User: How does a binder cover exposed leucines and a tryptophan when charged side chains lie right beside them? That is the problem at this site on UPF0102 protein GM3708_362, from Cyanobacteriota.

The target: MENIGHLGEKVIAQWLIRKGYDILYFRWRCRWGEIDLIAKDNKSDILIFIEVKTRKIRNWDSDGIFAINDTKQEKLLLTAETFLSENSSFSNLNCRFDIALLNYYKKSSFNQEETTFIINDKNISYQGYQFCIIDYIENAFN

The starting minibinder, 64 residues long: NEDAMIAFLQRELRFIEREFRELLADPGSGMTDREKEVFDKVIARLKRLIRRDKRRRRAARAAQ

Predicted structure:
């Protein structure tokens, strides 16, 4: 069984695909850190580094999710720049950093072998969980 | 809030510069020339972002 953070990353990836993005990498890592998703917007030819925060719906009610969400960015710039240095075909693209905020709860009735995404705007059912995209912050470092 | 963002970026810059300095001083770190270039680029980006946000703060204060 995949952990919930991994499922959240897949949910965001599928949501982005529907918006016309190509998903290039999951969990790309180097010496300095890891990036949850790397995508490209084919229309604008922009490379996008995405961090995905997946929390139980209970934690959303506390407002604590917004107070904590800035603590994981210390090595993101180093990791992204390392990616560009190692992948010269992307090094000339404009880049953007996005943050996806998800909550979830486990559905009372589920199909553990179900791989289908059921997407209604920002509400996504996947693998027995109901996810909600609370916010998607484009250009988080601008 | 420009003040909070500037303080965060300045703290991040100090952390990255310290880590870079410590890795350069450690013969066992194994830091490559490409890794050194990456640190240089990140440091330059942080300095640019700090300058940009200080300009935004000045402009915002002048508009009040």
């Amino acid at each position: 069984m995949e952990n919930i953070g991994h499922l959240g990353e897949k949910v965001i990836a599928q949501w982005l695909i529907r918006k016309g993005y190509d998903i290039l990498y999951f969990r790309w890592r180097c010496r300095w850190g890891e990036i949850d998703l790397i995508a490209k917007d084919n229309k604008s030819d922009i490379l996008i580094f995405i961090e995905v925060k997946t929390r139980k719906i209970r934690n959303w009610d506390s407002d604590g999710i917004f107070a904590i969400n800035d603590t994981k960015q210390e090595k993101l710039l180093l990791t992204a720049e390392t990616f560009l240095s190692e992948n010269s075909s992307f090094s000339n693209l404009n880049c953007r950093f996005d943050i996806a905020l998800l909550n979830y709860y486990k559905k009372s009735s589920f199909n553990q072998e179900e791989t289908t995404f059921i997407i209604n705007d920002k509400n996504i059912s996947y693998q027995g969980y109901q996810f909600c995209i609370i916010d998607y912050i484009e250009n988080a470092f601008n | 809030n420009e003040d909070a963002m500037i303080a965060f970026l300045q703290r991040e810059l100090r952390f990255i510069e310290r880590e870079f300095r410590e890795l350069l001083a450690d013969p066992g770190s194994g830091m490559t020339d490409r890794e050194k270039e990456v640190f240089d680029k990140v440091i330059a980006r942080l300095k640019r972002l700090i300058r940009r946000d200080k300009r935004r703060r000045r402009a915002a204060r002048a508009a009040q």

Reply: It has to bury nonpolar surface while leaving nearby charges either water or a partner. This binder approaches with two helices and a connecting loop. Every structure, gain, loss and neutral effect described here is a computational estimate, not a measurement.

User: Call the best design so far the parent. Its F15 touches target K75, its E35 forms a salt bridge with target R31, and its F39 rests on target W32 and L78. Does F15D/E35Q/F39S reduce predicted affinity?

Reply: Yes, predicted affinity decreases, and the mutant has no reliable placement. Losing two aromatic rings and a charge pair probably hurts, though their effects cannot be separated.

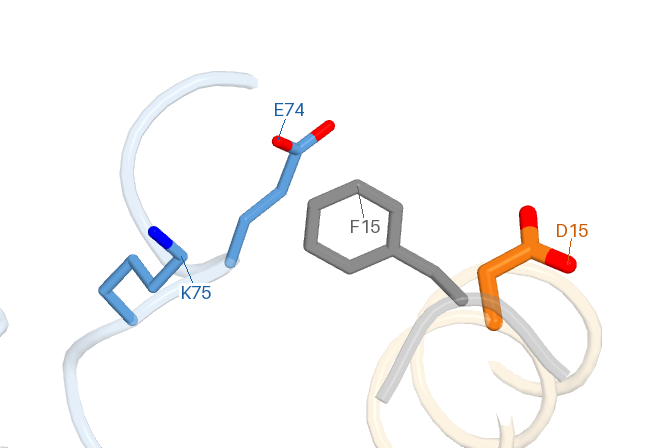
F15D overlaid on the parent's pose near target E74 and K75, with the old side chain gray, the new one orange and target residues blue. The close-ups each come from a single predicted structure, whose polar contacts are dashed; a bond that most other predictions lack is treated as absent in the text.

User: Binder E12 lies against target E74. Does E12N show enhanced predicted affinity over the parent?

Reply: No, computed affinity is diminished, and the binding mode is uncertain. Removing an acid beside another acid looks harmless, so the contacts do not explain this.

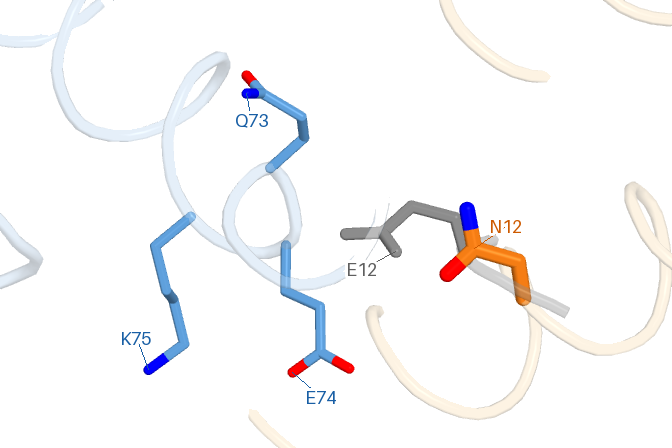
E12N overlaid on the parent's pose, near target Q73, E74 and K75.

User: E12R/S29W changes that same glutamate and binder S29, which makes a backbone hydrogen bond from the loop to target R31. Would it be expected to bind less well?

Reply: Yes, it is predicted to bind less well, with no dependable pose. Either large side chain might be hard to accommodate.

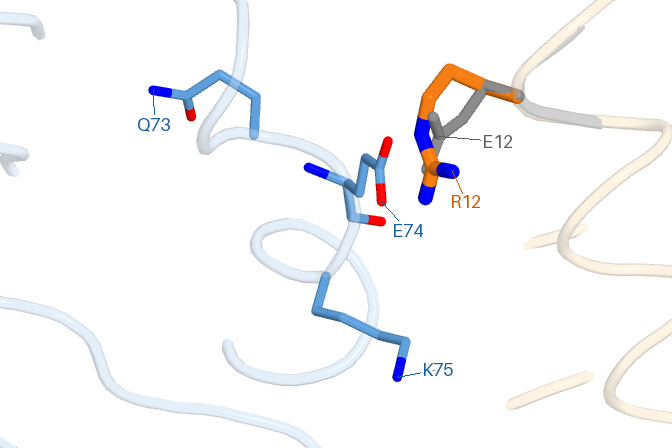
E12R overlaid on the parent's pose, near target Q73, E74 and K75.

User: Binder F8 has no stable contact, while binder R34 hydrogen-bonds to the backbone of target S85. Tell me whether F8R/R34I improves predicted affinity.

Reply: No, predicted affinity drops, and the new contacts are uncertain. Isoleucine's side chain cannot make that hydrogen bond, which may contribute.

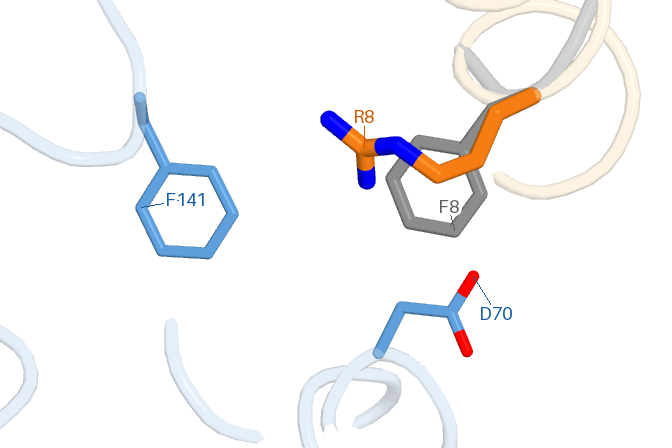
F8R overlaid on the parent's pose, near target D70 and F141.

User: Binder L23 and M31 touch target W32, and binder L46 touches target L77. Does L23S/M31L/L46E reduce modelled affinity?

Reply: Yes, modelled affinity decreases, and no clear pose emerges. Replacing two leucines with polar residues plausibly weakens the nonpolar packing.

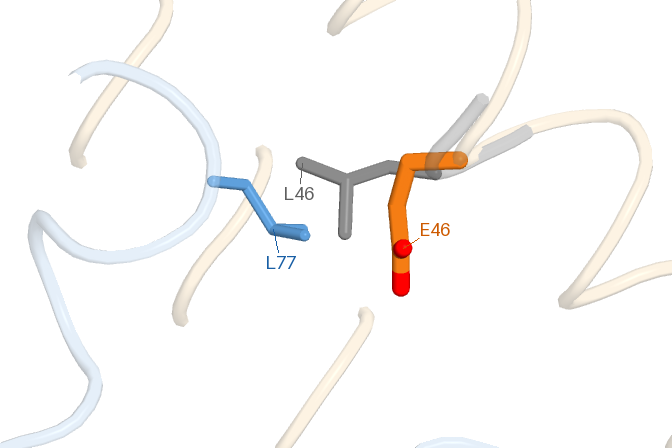
L46E overlaid on the parent's pose, near target L77.

User: Besides forming its salt bridge, binder E35 lies against target R31 and W32. Does E35S alone enhance predicted affinity?

Reply: No, predicted affinity is diminished, so the starting design remains the parent. The placement is uncertain, but short, neutral serine probably cannot replace an acid paired with target R31.

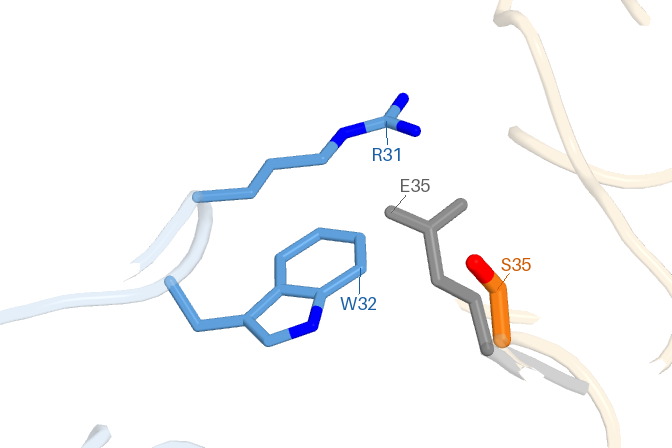
E35S overlaid on the parent's pose, near target R31 and W32.

User: In the binder's first helix, M5 has no stable contact and F15 touches target K75. In its second, V42 meets target L77, L78 and E81. Would M5Q/F15I/V42I be expected to bind less well?

Reply: No, it is predicted to bind far better and becomes the parent. The binder shifts: its Q5 grazes target N94, its I15 meets target E74, and its I42 rests on target E81. Binder F8 now reaches target F97 and N142, although binder M31 and E35 no longer press on target W32, and binder E12 ends up near the like charge of target E81. The isoleucines may suit this new seating, but no single change can be credited.

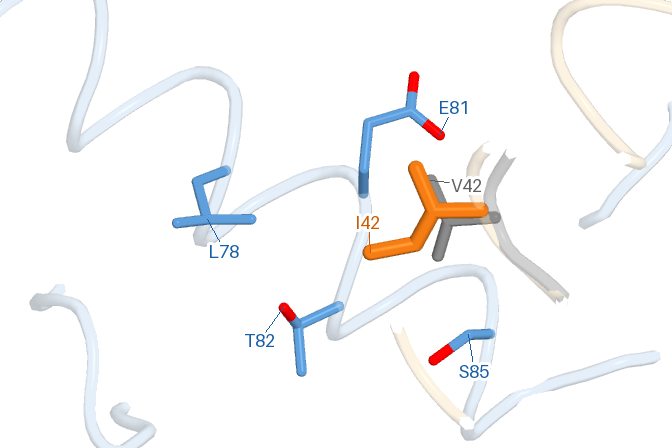
V42I with the old binder overlaid on the new pose, near target L78, E81, T82 and S85.

User: Binder E12 now touches target L77 close to E81, and binder V38 grazes target T82 and S85. Tell me whether E12N/V38T improves predicted affinity.

Reply: Yes, predicted affinity improves greatly, and both changes carry forward. Binder N12 and T38 keep similar packing, while binder I15 and I16 gain contact with target L77, and binder L49 with target N92. Relief of repulsion from target E81 is plausible, though V38T may contribute. E12N was unfavorable before the shift, suggesting that its value depends on its neighbors.

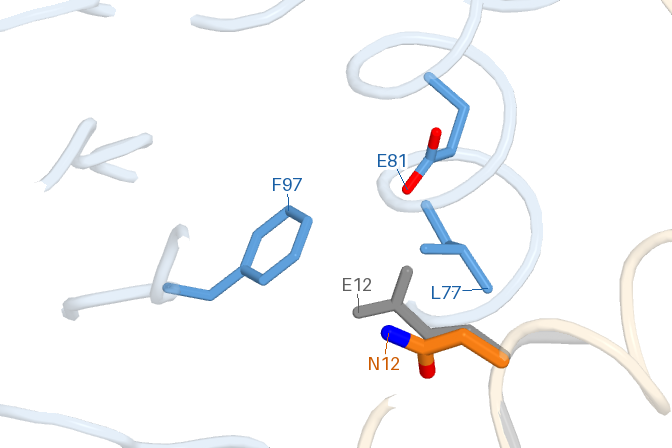
E12N near target L77, E81 and F97.

User: Binder L23 touches target W32. Binder R45 pairs with target E81 and hydrogen-bonds to the target backbone at S91 and L93, while binder R52 bonds to target N92 and N94. Does L23V/R45L/R52I reduce predicted affinity?

Reply: Yes, predicted affinity falls sharply, with no trustworthy pose. Aliphatic side chains cannot reproduce the arginines' polar network, a likely part of the loss.

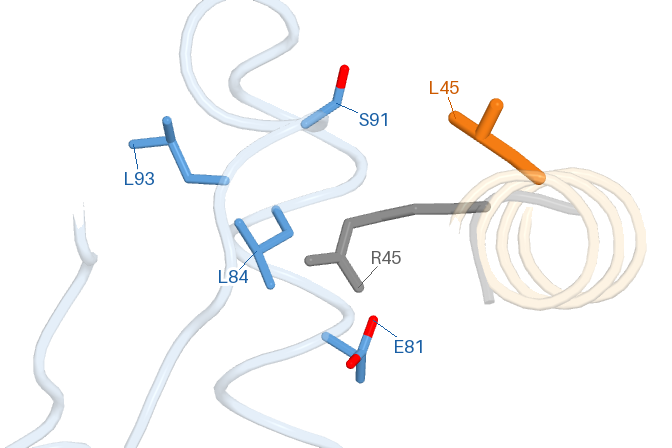
R45L overlaid on the parent's pose, near target E81, L84, S91 and L93.

User: Binder F8 rests on target F97, and binder T38 skims target T82 and S85. Does F8Q/T38V show enhanced computed affinity?

Reply: No, computed affinity is diminished. Binder Q8 meets target N142 instead, while V38 keeps the same light contacts. The cost could come from polarity at position 8, the missing hydroxyl at 38, or both.

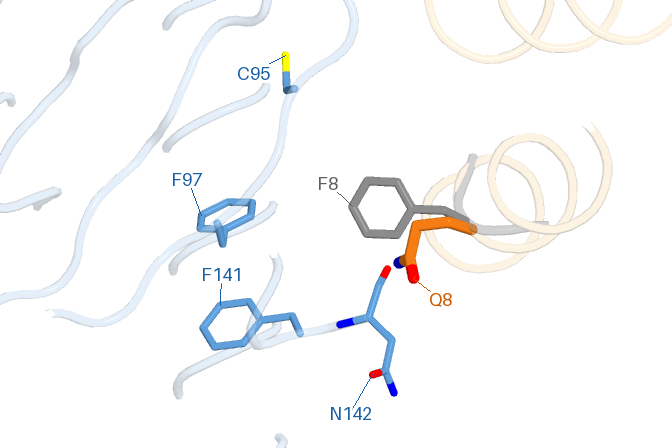
F8Q near target C95, F97, F141 and N142.

User: Binder D53, in the second helix, just brushes target N94. Would D53R be expected to bind less well?

Reply: Yes, it is predicted to bind less well. Binder R53 gains a hydrogen bond to target N94, but binder F8 and L49 lose their packing and binder R45 loses its bond to target L93. The new bond seems to come at the expense of the wider fit.

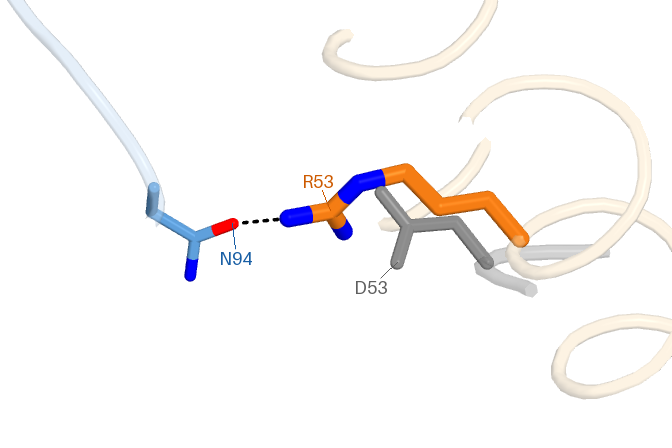
D53R near target N94.

User: Binder Q5 and R52 both hydrogen-bond to target N94, and binder T38 lightly touches target T82 and S85. Tell me whether Q5H/T38Y/R52N improves predicted affinity.

Reply: No, predicted affinity drops steeply, and the placement is unresolved. Tyrosine may crowd the target helix, and asparagine may be too short to reach the target loop.

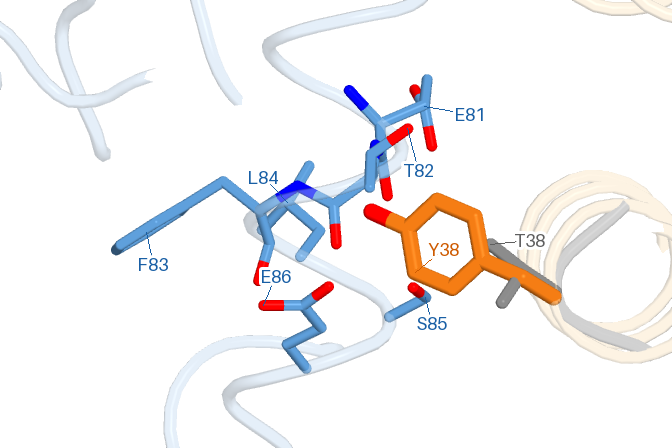
T38Y overlaid on the parent's pose, near target E81 through E86.

User: Binder I15 touches target E74 and L77, binder I16 touches target L77 and L78, and binder Q5 bonds to target N94. Does Q5N/I15F/I16F reduce modelled affinity?

Reply: Yes, modelled affinity decreases greatly. Both rings reach the target leucines, but binder N5 lacks the hydrogen bond, binder R18 loses its salt bridge to target E74, and binder L23 comes off target W32. The bulkier rings may unseat the first helix.

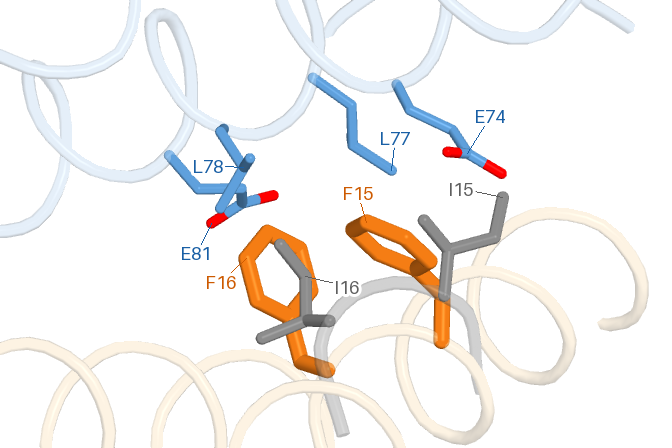
I15F/I16F near target E74, L77, L78 and E81.

User: Binder M31 grazes target R31, binder E37 has no stable partner, and binder I15 covers target E74 and L77. Does I15T/M31L/E37A enhance predicted affinity?

Reply: No, predicted affinity is greatly diminished, without a reliable pose. Smaller, more polar threonine may cover target L77 poorly, though the other changes could matter too.

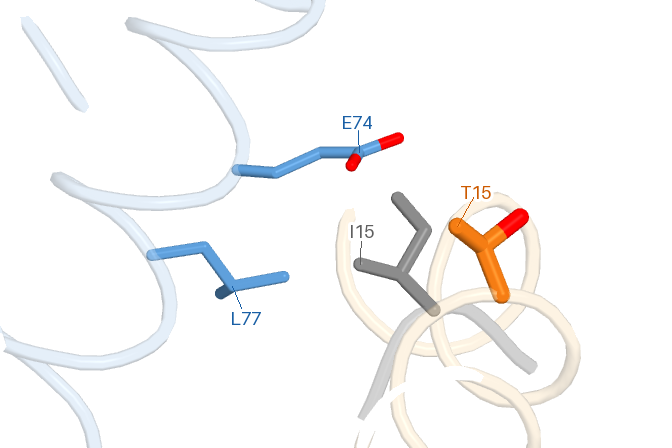
I15T overlaid on the parent's pose, near target E74 and L77.

User: Binder I42 and L46 both lie against target E81. Would I42E/L46R be expected to bind less well?

Reply: Yes, far less well by prediction, and its contacts are uncertain. Two charges replace nonpolar packing, and binder E42 would probably repel target E81.

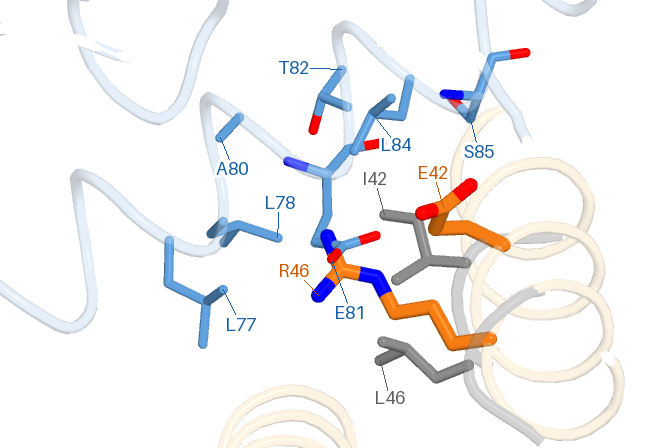
I42E/L46R overlaid on the parent's pose, near target L77, L78, E81 and L84.

User: Binder I16 sits on target L77 and L78, and binder L23 on target W32. Tell me whether I16F/L23Q improves predicted affinity.

Reply: No, predicted affinity drops sharply, with no settled pose. Both mutants containing I16F fare badly, which suggests crowding, but neither isolates it. Glutamine may also be a poor partner for target W32.

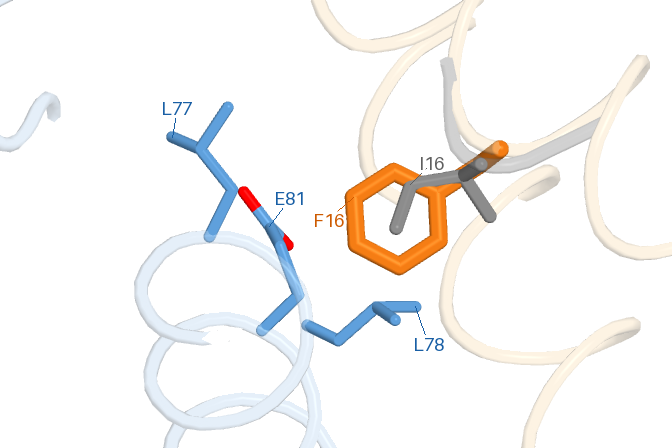
I16F overlaid on the parent's pose, near target L77, L78 and E81.

User: Binder Q5, F8 and L23 contact target N94, F97 and W32, respectively. Does Q5S/F8V/L23W reduce predicted affinity?

Reply: No, predicted affinity seems steady, and the parent stays. Binder S5 has no lasting contact and V8 meets target N142. Meanwhile, binder W23 covers target R31 and W32, and binder R11 gains a hydrogen bond to target N142. Gains and losses may cancel.

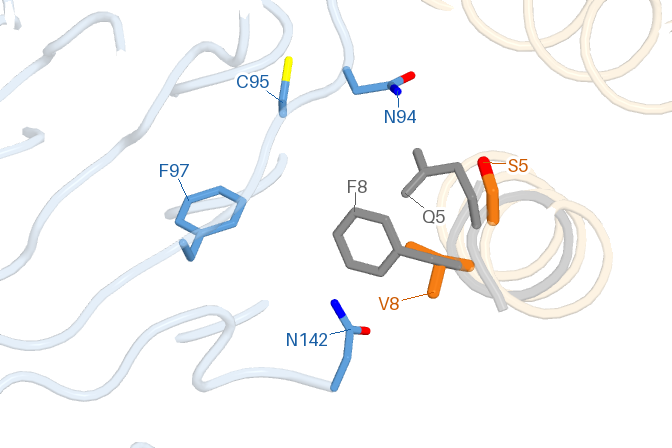
Q5S/F8V near target N94, C95, F97 and N142.

User: Binder E19, in the first helix, sits near the like charge of target E74. Does E19M show enhanced predicted affinity?

Reply: Yes, predicted affinity is enhanced, and this mutant becomes the parent. Binder M19 lies against target E74 and L78. Methionine likely helps by removing repulsion while extending a flexible, nonpolar chain to the leucine.

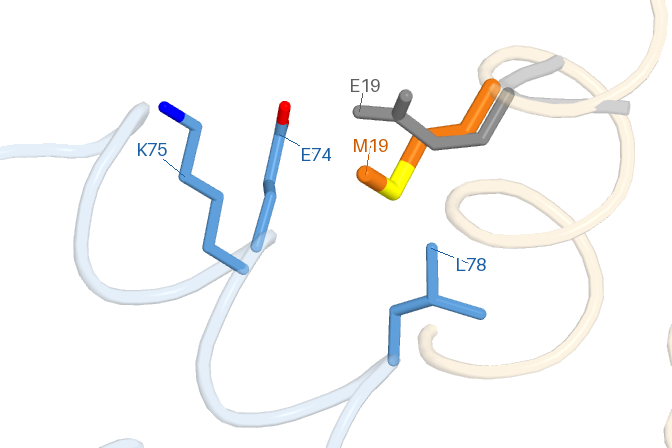
E19M near target E74, K75 and L78.

User: Binder F8 still rests on target F97. Would F8M be expected to bind less well?

Reply: No, it is predicted to bind about as well, so the parent keeps F8. Binder M8 touches target N142, to which binder R11 gains a hydrogen bond, perhaps offsetting the lost aromatic contact.

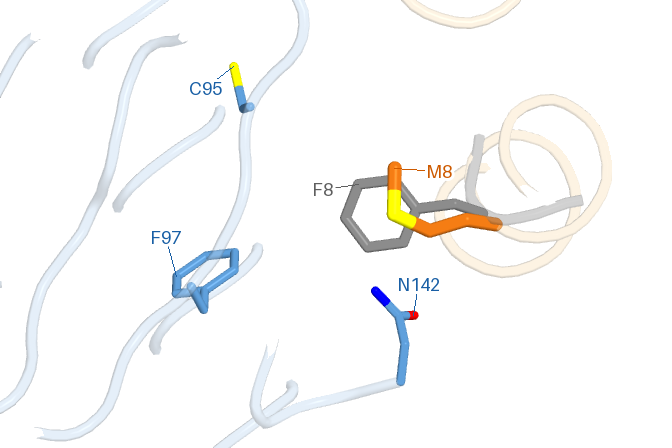
F8M near target C95, F97 and N142.

User: Which design ranks highest, and what does this target want from a binder?

Reply: The best carries M5Q/E12N/F15I/E19M/V38T/V42I. It is predicted to bind far better than the start, with a confidently modelled interface.

Its sequence: NEDAQIAFLQRNLRIIERMFRELLADPGSGMTDREKETFDKIIARLKRLIRRDKRRRRAARAAQ

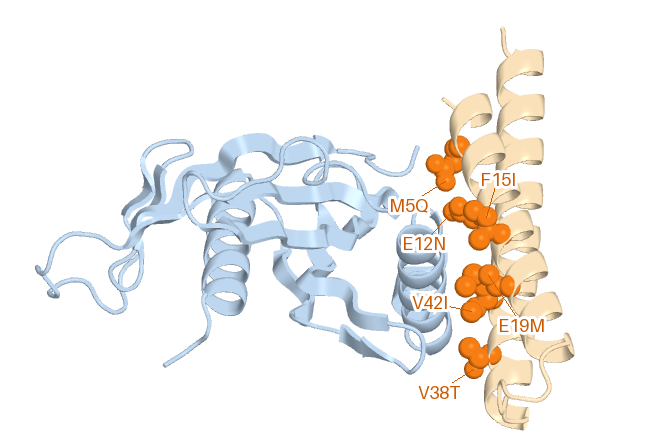
The final complex, with the target pale blue, the binder pale orange and side chains that differ from the start as orange spheres.

Along the binder's first helix, the predictions favor medium-sized nonpolar side chains, I15, I16 and M19, over target L77 and L78, with neutral N12 alongside. Binder L23 and F39 cover target W32, while binder I42 and L46 lie against target E81.

Around this core, they favor matched polar partners. Binder R18, E35 and R45 form salt bridges with target E74, R31 and E81, respectively, and binder Q5, R48 and R52 hydrogen-bond to the target loop at N92 and N94. Binder position 8 is more forgiving, accepting methionine as well as phenylalanine.

In this pose, the predictions argue against acids facing target E74 or E81, aromatic bulk at binder positions 15 and 16, polar replacements in the core, and loss of the arginines that reach the target loop. Most of these preferences come from combined changes, so they are firmer for groups of positions than for any one residue.